Substitutions in a nanobody directed at the response regulator DivK

The target is the polar-differentiation response regulator DivK from Sphingobacterium: MNKKIFICEDNIHVLNAIMDVLSVTGAELIAELDSTRALERMLTIRPDVLICDIEMPIVSGSELIRLIRKSEILNNVFVLGISASHNGKEASMLAGANAFIEKPFDICDFMAALPF

The starting binder is a nanobody, numbered sequentially along its chain: QVQLVESGGGLVQTGGSLRLSCAASGRTFILYLMGWFRQAPGKEREFVSSINLNSGSTFYANSVKGRFTISRDNAKNTVYLQMNSLKAEDTAVYYCAADISRITTVDDPDYWYYWGQGTQVTVSS

Co-folded model of the target and the binder:
């Protein structure tokens, strides 16, 4: 069984960089550019891991994380928050993230934060 | 935003051939995969074939392998499905799909990001 990683990031270049890093894991990678679609897609896909940018328009990453934690289906998903700001760490951890990485990130630090 | 438009469907006799086309427009540079699904009346949408837009690698459902060929036109953002040796059970609405991610579960329609409106293929005796 391969792990399913759902990556919610509104910047396509950052999203592709994350997917390139994760390609070595053998995980199923699912991309989402639009945070307003994320919850509904996750309820269907049921990922093992969410990688979530905090600064996203309309639905912020911390708001998405709170919604995930209230879900009976998704409340145990491992959540890695990512943000360009240090304030994003506090917001993501308070919302229920398991780990956090500040952008820009080192590949080794990124991989070490995942539950593999 | 990406739009997908299918064409080439129609009525054909058993043993015949059809070629479906799917033209992608809009932000097509973000696409990683394109493929075909089909849905017969009263059935679930099922995977037919896919092509990786970067590598050119192809994948086929067992029910169509050896009869159907997926291909692409690099210059036109267009994917084709050549359907040969058509059978009555190939009758369905054929949908083009496209995706922006490196999914490995290509046969699950829930993983695909963009969808066309579909084109009818009818195979009669």
């Amino acid at each position: 069984m391969n792990k399913k990683i759902f990556i919610c990031e509104d910047n396509i270049h950052v999203l592709n960089a994350i997917m390139d890093v994760l390609s070595v894991t053998g995980a199923e990678l699912i991309a989402e550019l639009d945070s307003t679609r994320a919850l509904e897609r996750m309820l269907t896909i049921r990922p093992d891991v969410l990688i979530c940018d905090i600064e996203m328009p309309i639905v912020s990453g911390s708001e998405l994380i709170r919604l995930i934690r209230k879900s009976e289906i998704l409340n145990n998903v491992f959540v890695l928050g990512i943000s360009a700001s240090h304030n994003g760490k506090e917001a993501s951890m308070l919302a229920g993230a398991n780990a956090f990485i500040e952008k820009p990130f080192d590949i080794c630090d990124f991989m070490a934060a995942l539950p593999f | 935003q990406v739009q997908l438009v299918e064409s080439g469907g129609g009525l054909v006799q058993t043993g015949g051939s059809l070629r479906l086309s799917c033209a992608a427009s809009g932000r097509t540079f973000i696409l990683y995969l394109m493929g075909w699904f089909r849905q017969a009346p009263g059935k679930e949408r099922e995977f037919v074939s896919s092509i990786n837009l970067n590598s050119g690698s192809t994948f086929y459902a067992n029910s169509v392998k050896g009869r159907f060929t997926i291909s692409r036109d690099n210059a036109k953002n267009t994917v084709y499905l050549q359907m040969n040796s058509l059978k009555a059970e190939d009758t369905a609405v054929y949908y083009c799909a496209a995706d922006i991610s490196r999914i490995t579960t290509v046969d699950d329609p829930d993983y695909w990001y963009y969808w066309g409106q579909g084109t009818q293929v009818t195979v009669s005796s």

The site combines strand residues of the target, including Glu28, Leu29, Ile30 and Ala31, with helices bearing Asp20, Arg37 and Arg41. The nanobody meets it mainly through its CDR3 loop, where all substitutions lie unless noted. Each design is compared with its parent, the best design so far. All structures and outcomes are computed predictions, untested by experiment.

The first design changes Tyr32 to Asn in CDR1 and Ile103 to Phe. Tyr32 has no steady target contact, and Ile103 only grazes the target's Leu29 and Ile30. The pair is a large gain for predicted binding, and both are carried forward. Asn32 also makes no steady contact, but Phe103 packs on the target's Glu28. Binder Asp99 gains a salt bridge to Arg41, Arg102 packs on Leu29, and the Thr104 backbone bonds to Glu28, while Tyr113 loses its hydrogen bond to Glu32. The ring may seat the loop better, though Asn32 could contribute indirectly.

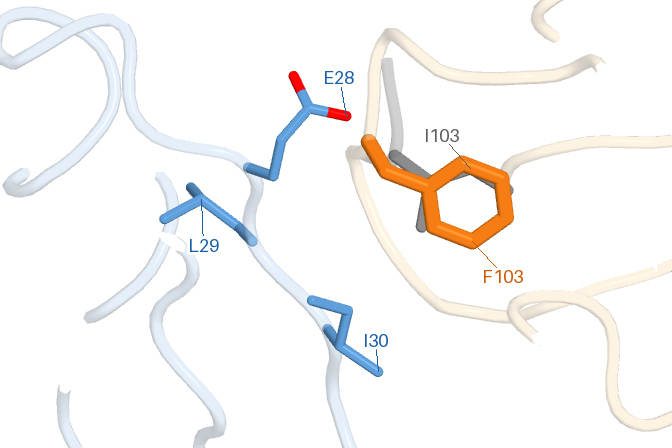
Ile103 to Phe beside Glu28, Leu29 and Ile30, with the old side chain gray, the new one orange and target residues blue. Here and below, any dashes link polar atoms that lie close in one sampled model; the text goes by what most predictions agree on, which may be fewer bonds.

Next come Ile100 to Trp, Arg102 to Glu and Thr105 to Ser. Ile100 packs on the target's Ala31 and Leu33, and Thr105 hydrogen-bonds to Glu28. Arg102 forms a salt bridge with Asp20, hydrogen-bonds to Asn16, packs on Met19 and Leu29, and pairs its backbone with that of Leu29. This variant's predicted binding is far weaker than the parent's. No reliable pose emerges. Glutamate would put negative charge near Asp20, and tryptophan may be too bulky.

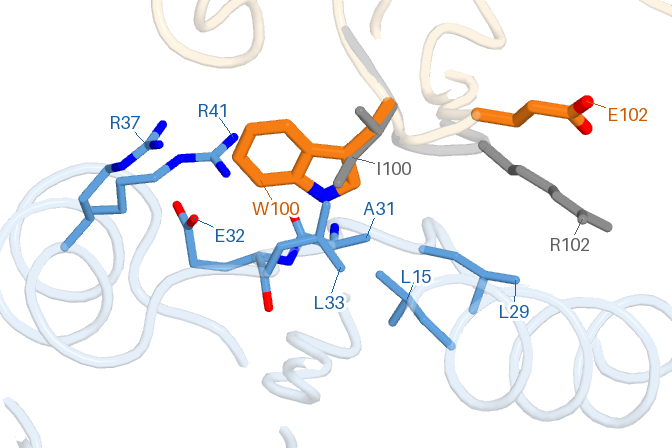
Ile100 to Trp and Arg102 to Glu, laid onto the parent's pose near target Leu29, Ala31 and Leu33.

Ile100 to Leu and Arg102 to Leu alter the same contacts with the target's Ala31, Leu33 and Asp20. For predicted binding, the pair is very harmful, and the binder cannot be placed with confidence. Leucine is a mild change at 100, but at 102 it offers neither a salt bridge nor a side-chain hydrogen bond, making that the likelier cause.

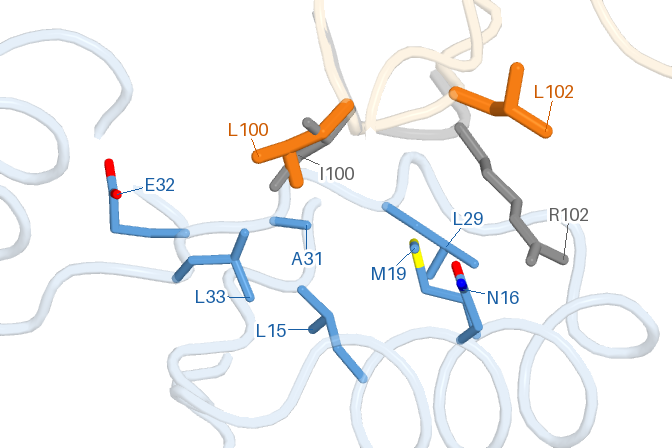
Arg102 to Leu and Ile100 to Leu, overlaid on the parent's pose near target Asn16, Met19, Ala31 and Leu33.

Another design combines Arg102 to Glu with Phe103 to Arg, replacing the residues that meet the target's Asp20 and Glu28. Judged against the parent, its modelled hold is far looser. Its position is uncertain. An arginine at 103 apparently cannot make up for reversing the charge at 102 and removing the ring.

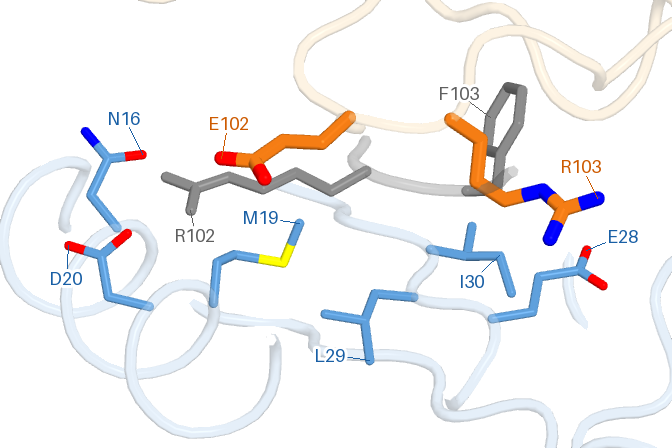
Arg102 to Glu and Phe103 to Arg, with target Asn16, Asp20 and Glu28.

Ile100 to Lys is paired with Tyr113 to Gln. Ile100 rests on the target's Ala31 and Leu33, while Tyr113 packs on Arg37 and Arg41 and hydrogen-bonds to Arg37. With these substitutions, the design likely ranks far below the parent as a binder. No dependable complex is found. Lysine would bring charge to a nonpolar patch, and glutamine lacks a flat aromatic face to lay against arginine.

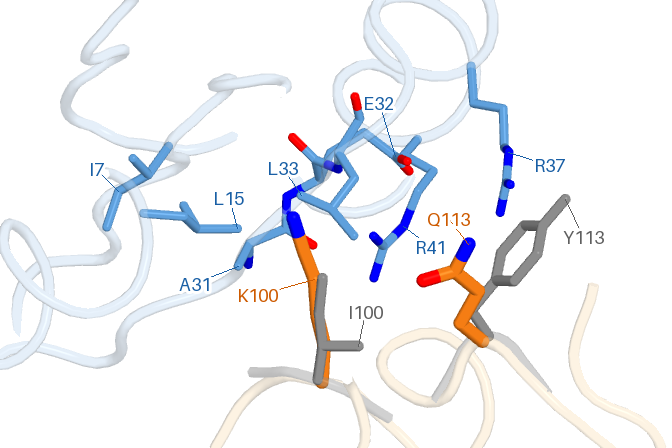
Ile100 to Lys and Tyr113 to Gln, laid onto the parent's pose near target Ala31, Leu33, Arg37 and Arg41.

The next design changes Phe29 to Asp in CDR1 and Thr105 to Ser. Phe29 merely brushes the target's Ile12, and Thr105 bonds to Glu28 through both backbone and side chain. The pair is a gain for predicted binding and joins the parent. Asp29 has no steady contact, and Ser105 keeps only the backbone bond. Binder Tyr111 now packs on Lys4 and Glu28, and Tyr114 hydrogen-bonds to Arg37. The benefit may come from a shift of the loop, since the substituted residues' own contacts do not explain it. Ser105 is thus unlikely to account, by itself, for the earlier loss that included it.

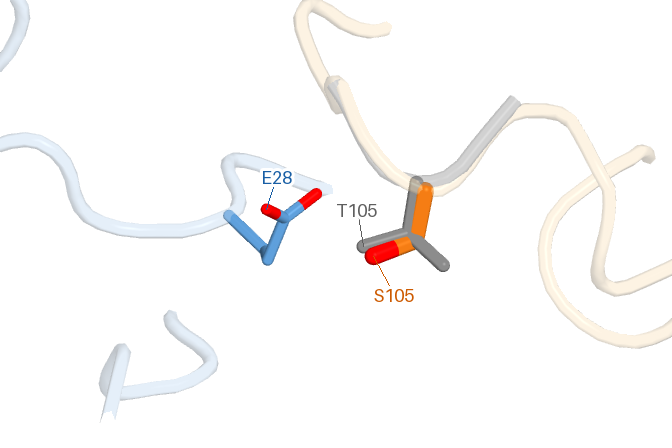
Thr105 to Ser beside target Glu28.

Phe103 to Ile and Tyr111 to Leu follow. Both rings pack on the target's Glu28, and Tyr111 also packs on Lys4 and bonds through its backbone to Arg41. Binding of this variant is predicted to be weaker than the parent's. Ile103 makes only glancing contacts, and Leu111 packs on Ile30 and Ile45. Binder Tyr113 regains Glu32, but the Asp99 salt bridge and the Tyr114 hydrogen bond disappear. That salt bridge was also absent with the original Ile103, suggesting that phenylalanine helps position the loop.

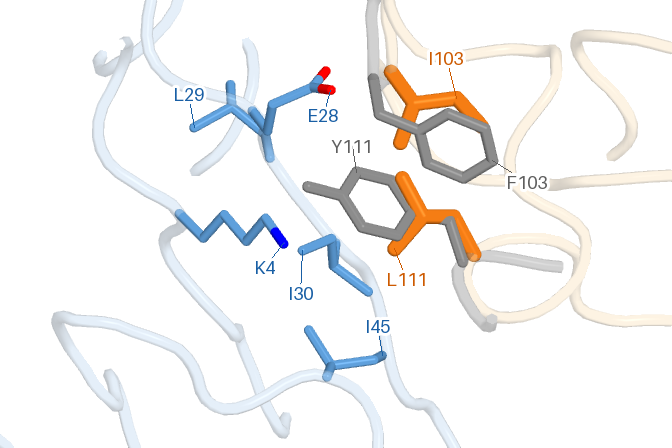
Tyr111 to Leu and Phe103 to Ile, with target Lys4, Glu28, Ile30 and Ile45.

Thr104 to Ile is tried with Tyr111 to Met. Thr104 hydrogen-bonds to the target's Glu28 through backbone and side chain, and Tyr111 contacts Lys4, Glu28 and Arg41. The pair proves very harmful to computed binding. Ile104 packs on Ile30, and Met111 on Lys4, Ile30 and Ile45. Binder Phe103 leaves Glu28 for Ser23 and Leu29, taking over the backbone pairing with Leu29 from Arg102. The loop seems to slip along the strand, plausibly because isoleucine has no hydroxyl to hold Glu28.

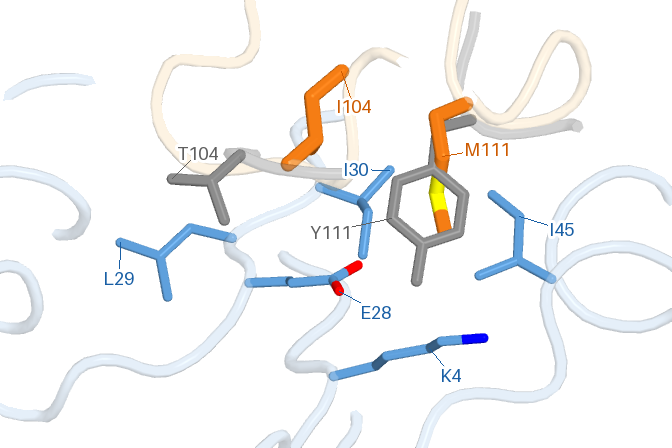
Tyr111 to Met and Thr104 to Ile, with target Lys4, Glu28, Leu29 and Ile30.

Asp99 to Tyr and Arg102 to Phe replace the partners of the target's Arg41 and Asp20, respectively. Relative to the parent, the predicted hold is far looser, and no pose can be trusted. Aromatic rings can pack, but they cannot restore either charge pair, which probably explains the loss.

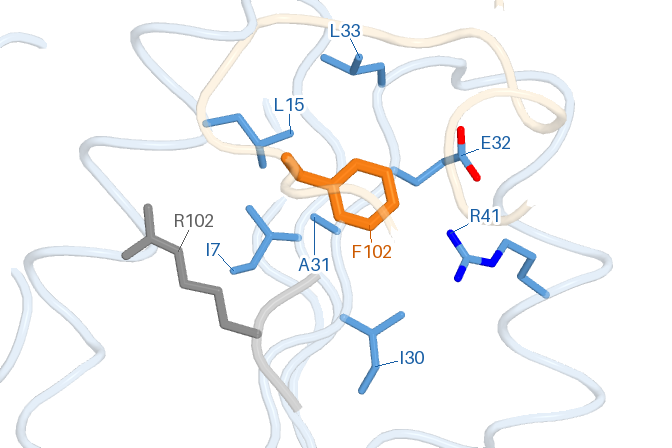
Arg102 to Phe, overlaid on the parent's pose near target Leu15, Ala31 and Leu33.

The following design carries Arg102 to Leu, Ser105 to Ala and Tyr114 to Arg. Arg102 reaches the target's Asp20, the Ser105 backbone bonds to Glu28, and Tyr114 bonds to Arg37. As a binder, it is expected to rank far below the parent. Its placement is unresolved. Losing Arg102 is again a plausible cause, and Arg114 might also repel the target's Arg37.

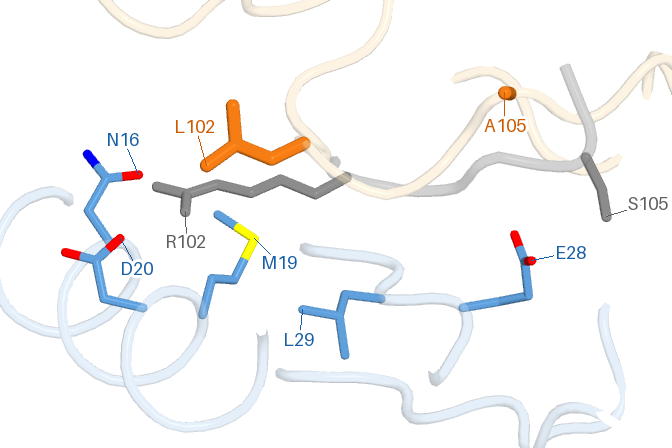
Arg102 to Leu and Ser105 to Ala, laid onto the parent's pose near target Asn16, Asp20 and Glu28.

Arg102 to Gly comes with Asp110 to Ile. Arg102 spans the target's Asn16, Met19, Asp20 and Leu29, while Asp110 packs on Thr44. Together they are a large loss for predicted binding, with no convincing pose. Glycine would give up all the side-chain contacts at 102 and make the loop more flexible. The share due to Ile110 is unknown.

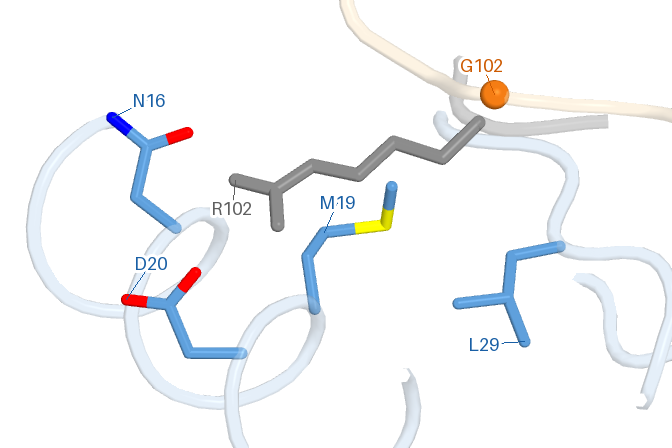
Arg102 to Gly, with target Asn16, Met19, Asp20 and Leu29.

Asp99 to Ser is now combined with Phe103 to Ile and Tyr111 to Leu. Asp99 pairs with the target's Arg41, and both rings lie on Glu28. Here the computed binding is far weaker than the parent's, and no reliable pose remains. The latter two substitutions without Ser99 cost less, so Asp99 appears to matter. Its salt bridge was already missing in that variant, so it may also supply longer-range attraction or support the loop's shape.

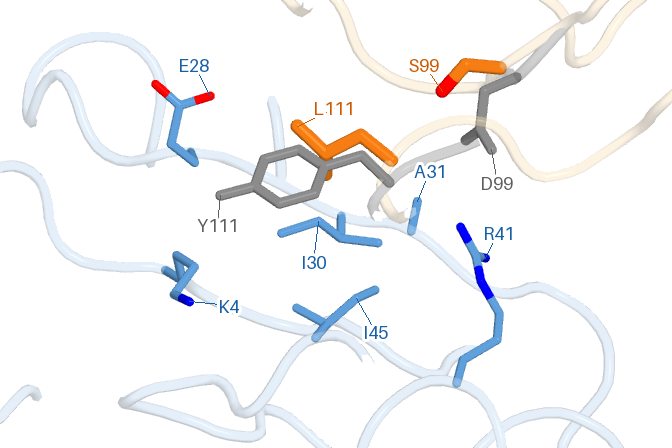
Tyr111 to Leu and Asp99 to Ser, overlaid on the parent's pose near target Lys4, Glu28 and Arg41.

Another design makes Ser101 to Leu and Tyr113 to Trp. Ser101 packs on the target's Ile30 and hydrogen-bonds to the Ala31 backbone, while Tyr113 lies against Arg37 and Arg41. The predicted effect on binding is very harmful, and the complex is poorly defined. Both replacements are larger and lack a hydroxyl, so crowding and lost hydrogen bonds are plausible causes.

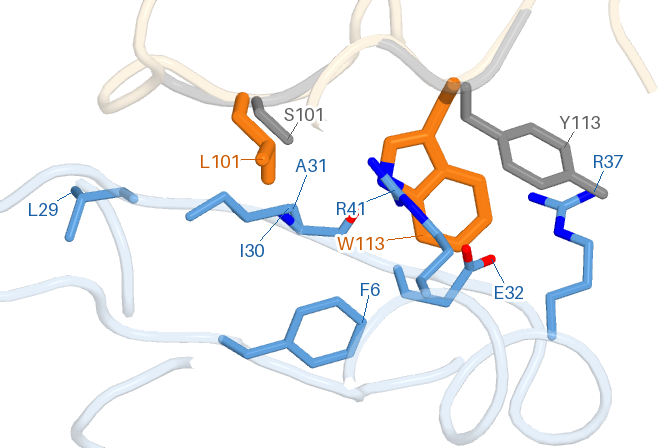
Tyr113 to Trp and Ser101 to Leu, laid onto the parent's pose near target Ile30, Ala31, Arg37 and Arg41.

Asp108 to Asn, Asp110 to Glu and Tyr114 to Asn are made together. Asp108 has no steady contact, Asp110 packs on the target's Thr44, and Tyr114 bonds to Arg37. Against the parent, the modelled hold is firmer, and all three are kept. Glu110 still packs on Thr44, neither asparagine contacts the target steadily, and binder Tyr111 gains packing on Ile30. The Tyr114 bond is evidently dispensable, but these contacts do not clearly explain the gain.

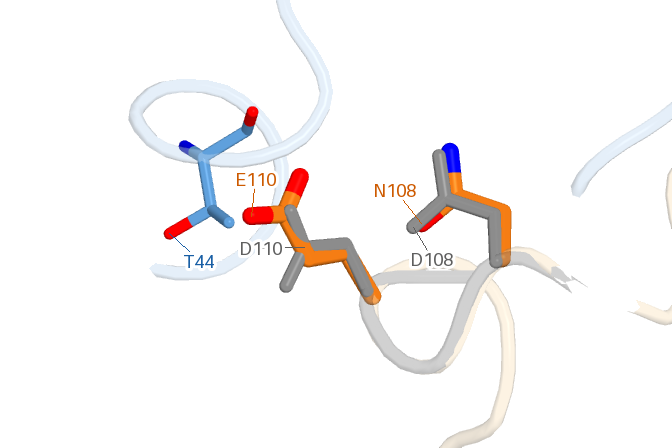
Asp110 to Glu and Asp108 to Asn, with target Thr44.

Ser101 to Pro and Tyr113 to Arg change the residues that bond to the target's Ala31 backbone and Arg37. With this pair, the design likely binds far less well than the parent, and no firm pose is obtained. Proline removes the hydroxyl and constrains the backbone, while arginine would face the positive charges of Arg37 and Arg41.

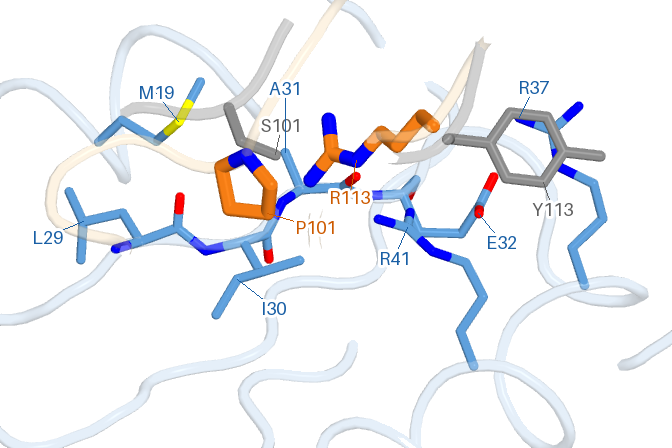
Ser101 to Pro and Tyr113 to Arg, overlaid on the parent's pose near target Ile30, Ala31, Arg37 and Arg41.

The best design overall carries Asp29, Asn32, Phe103, Ser105, Asn108, Glu110 and Asn114. It is predicted to bind far better than the starting nanobody, and its interface is modelled with confidence. Its sequence is: QVQLVESGGGLVQTGGSLRLSCAASGRTDILNLMGWFRQAPGKEREFVSSINLNSGSTFYANSVKGRFTISRDNAKNTVYLQMNSLKAEDTAVYYCAADISRFTSVDNPEYWYNWGQGTQVTVSS

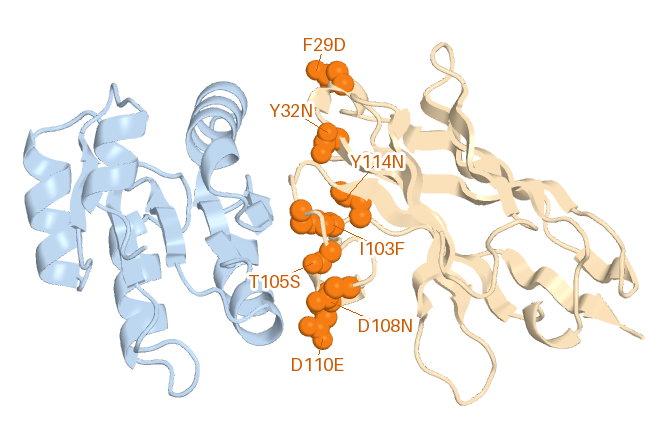
The final complex, with the target pale blue, the binder pale orange and side chains that differ from the start as orange spheres.

The predictions favor a CDR3 that follows the target's strand and complements the charges on either side. Binder position 102 suits arginine, which reaches Asp20 and Asn16, and position 99 suits aspartate, near Arg41. Position 100 suits a moderately sized nonpolar residue against Ala31 and Leu33. Small hydroxyl-bearing residues fit at 101, for the Ala31 backbone, and at 104 and 105, for Glu28; in the final model Ser105 bonds there through its side chain as well. Aromatic residues are favored at 103 on Glu28, at 111 against Lys4, Ile30 and Ile45, and at 113, where tyrosine meets Arg37 and Arg41.

Because the substitutions came in groups, these individual preferences are inferences. The predictions argue against replacing Arg102, adding bulk at 100 or 101, bringing positive charge toward the target's arginines, or trading the hydrogen bonds to Glu28 for nonpolar packing.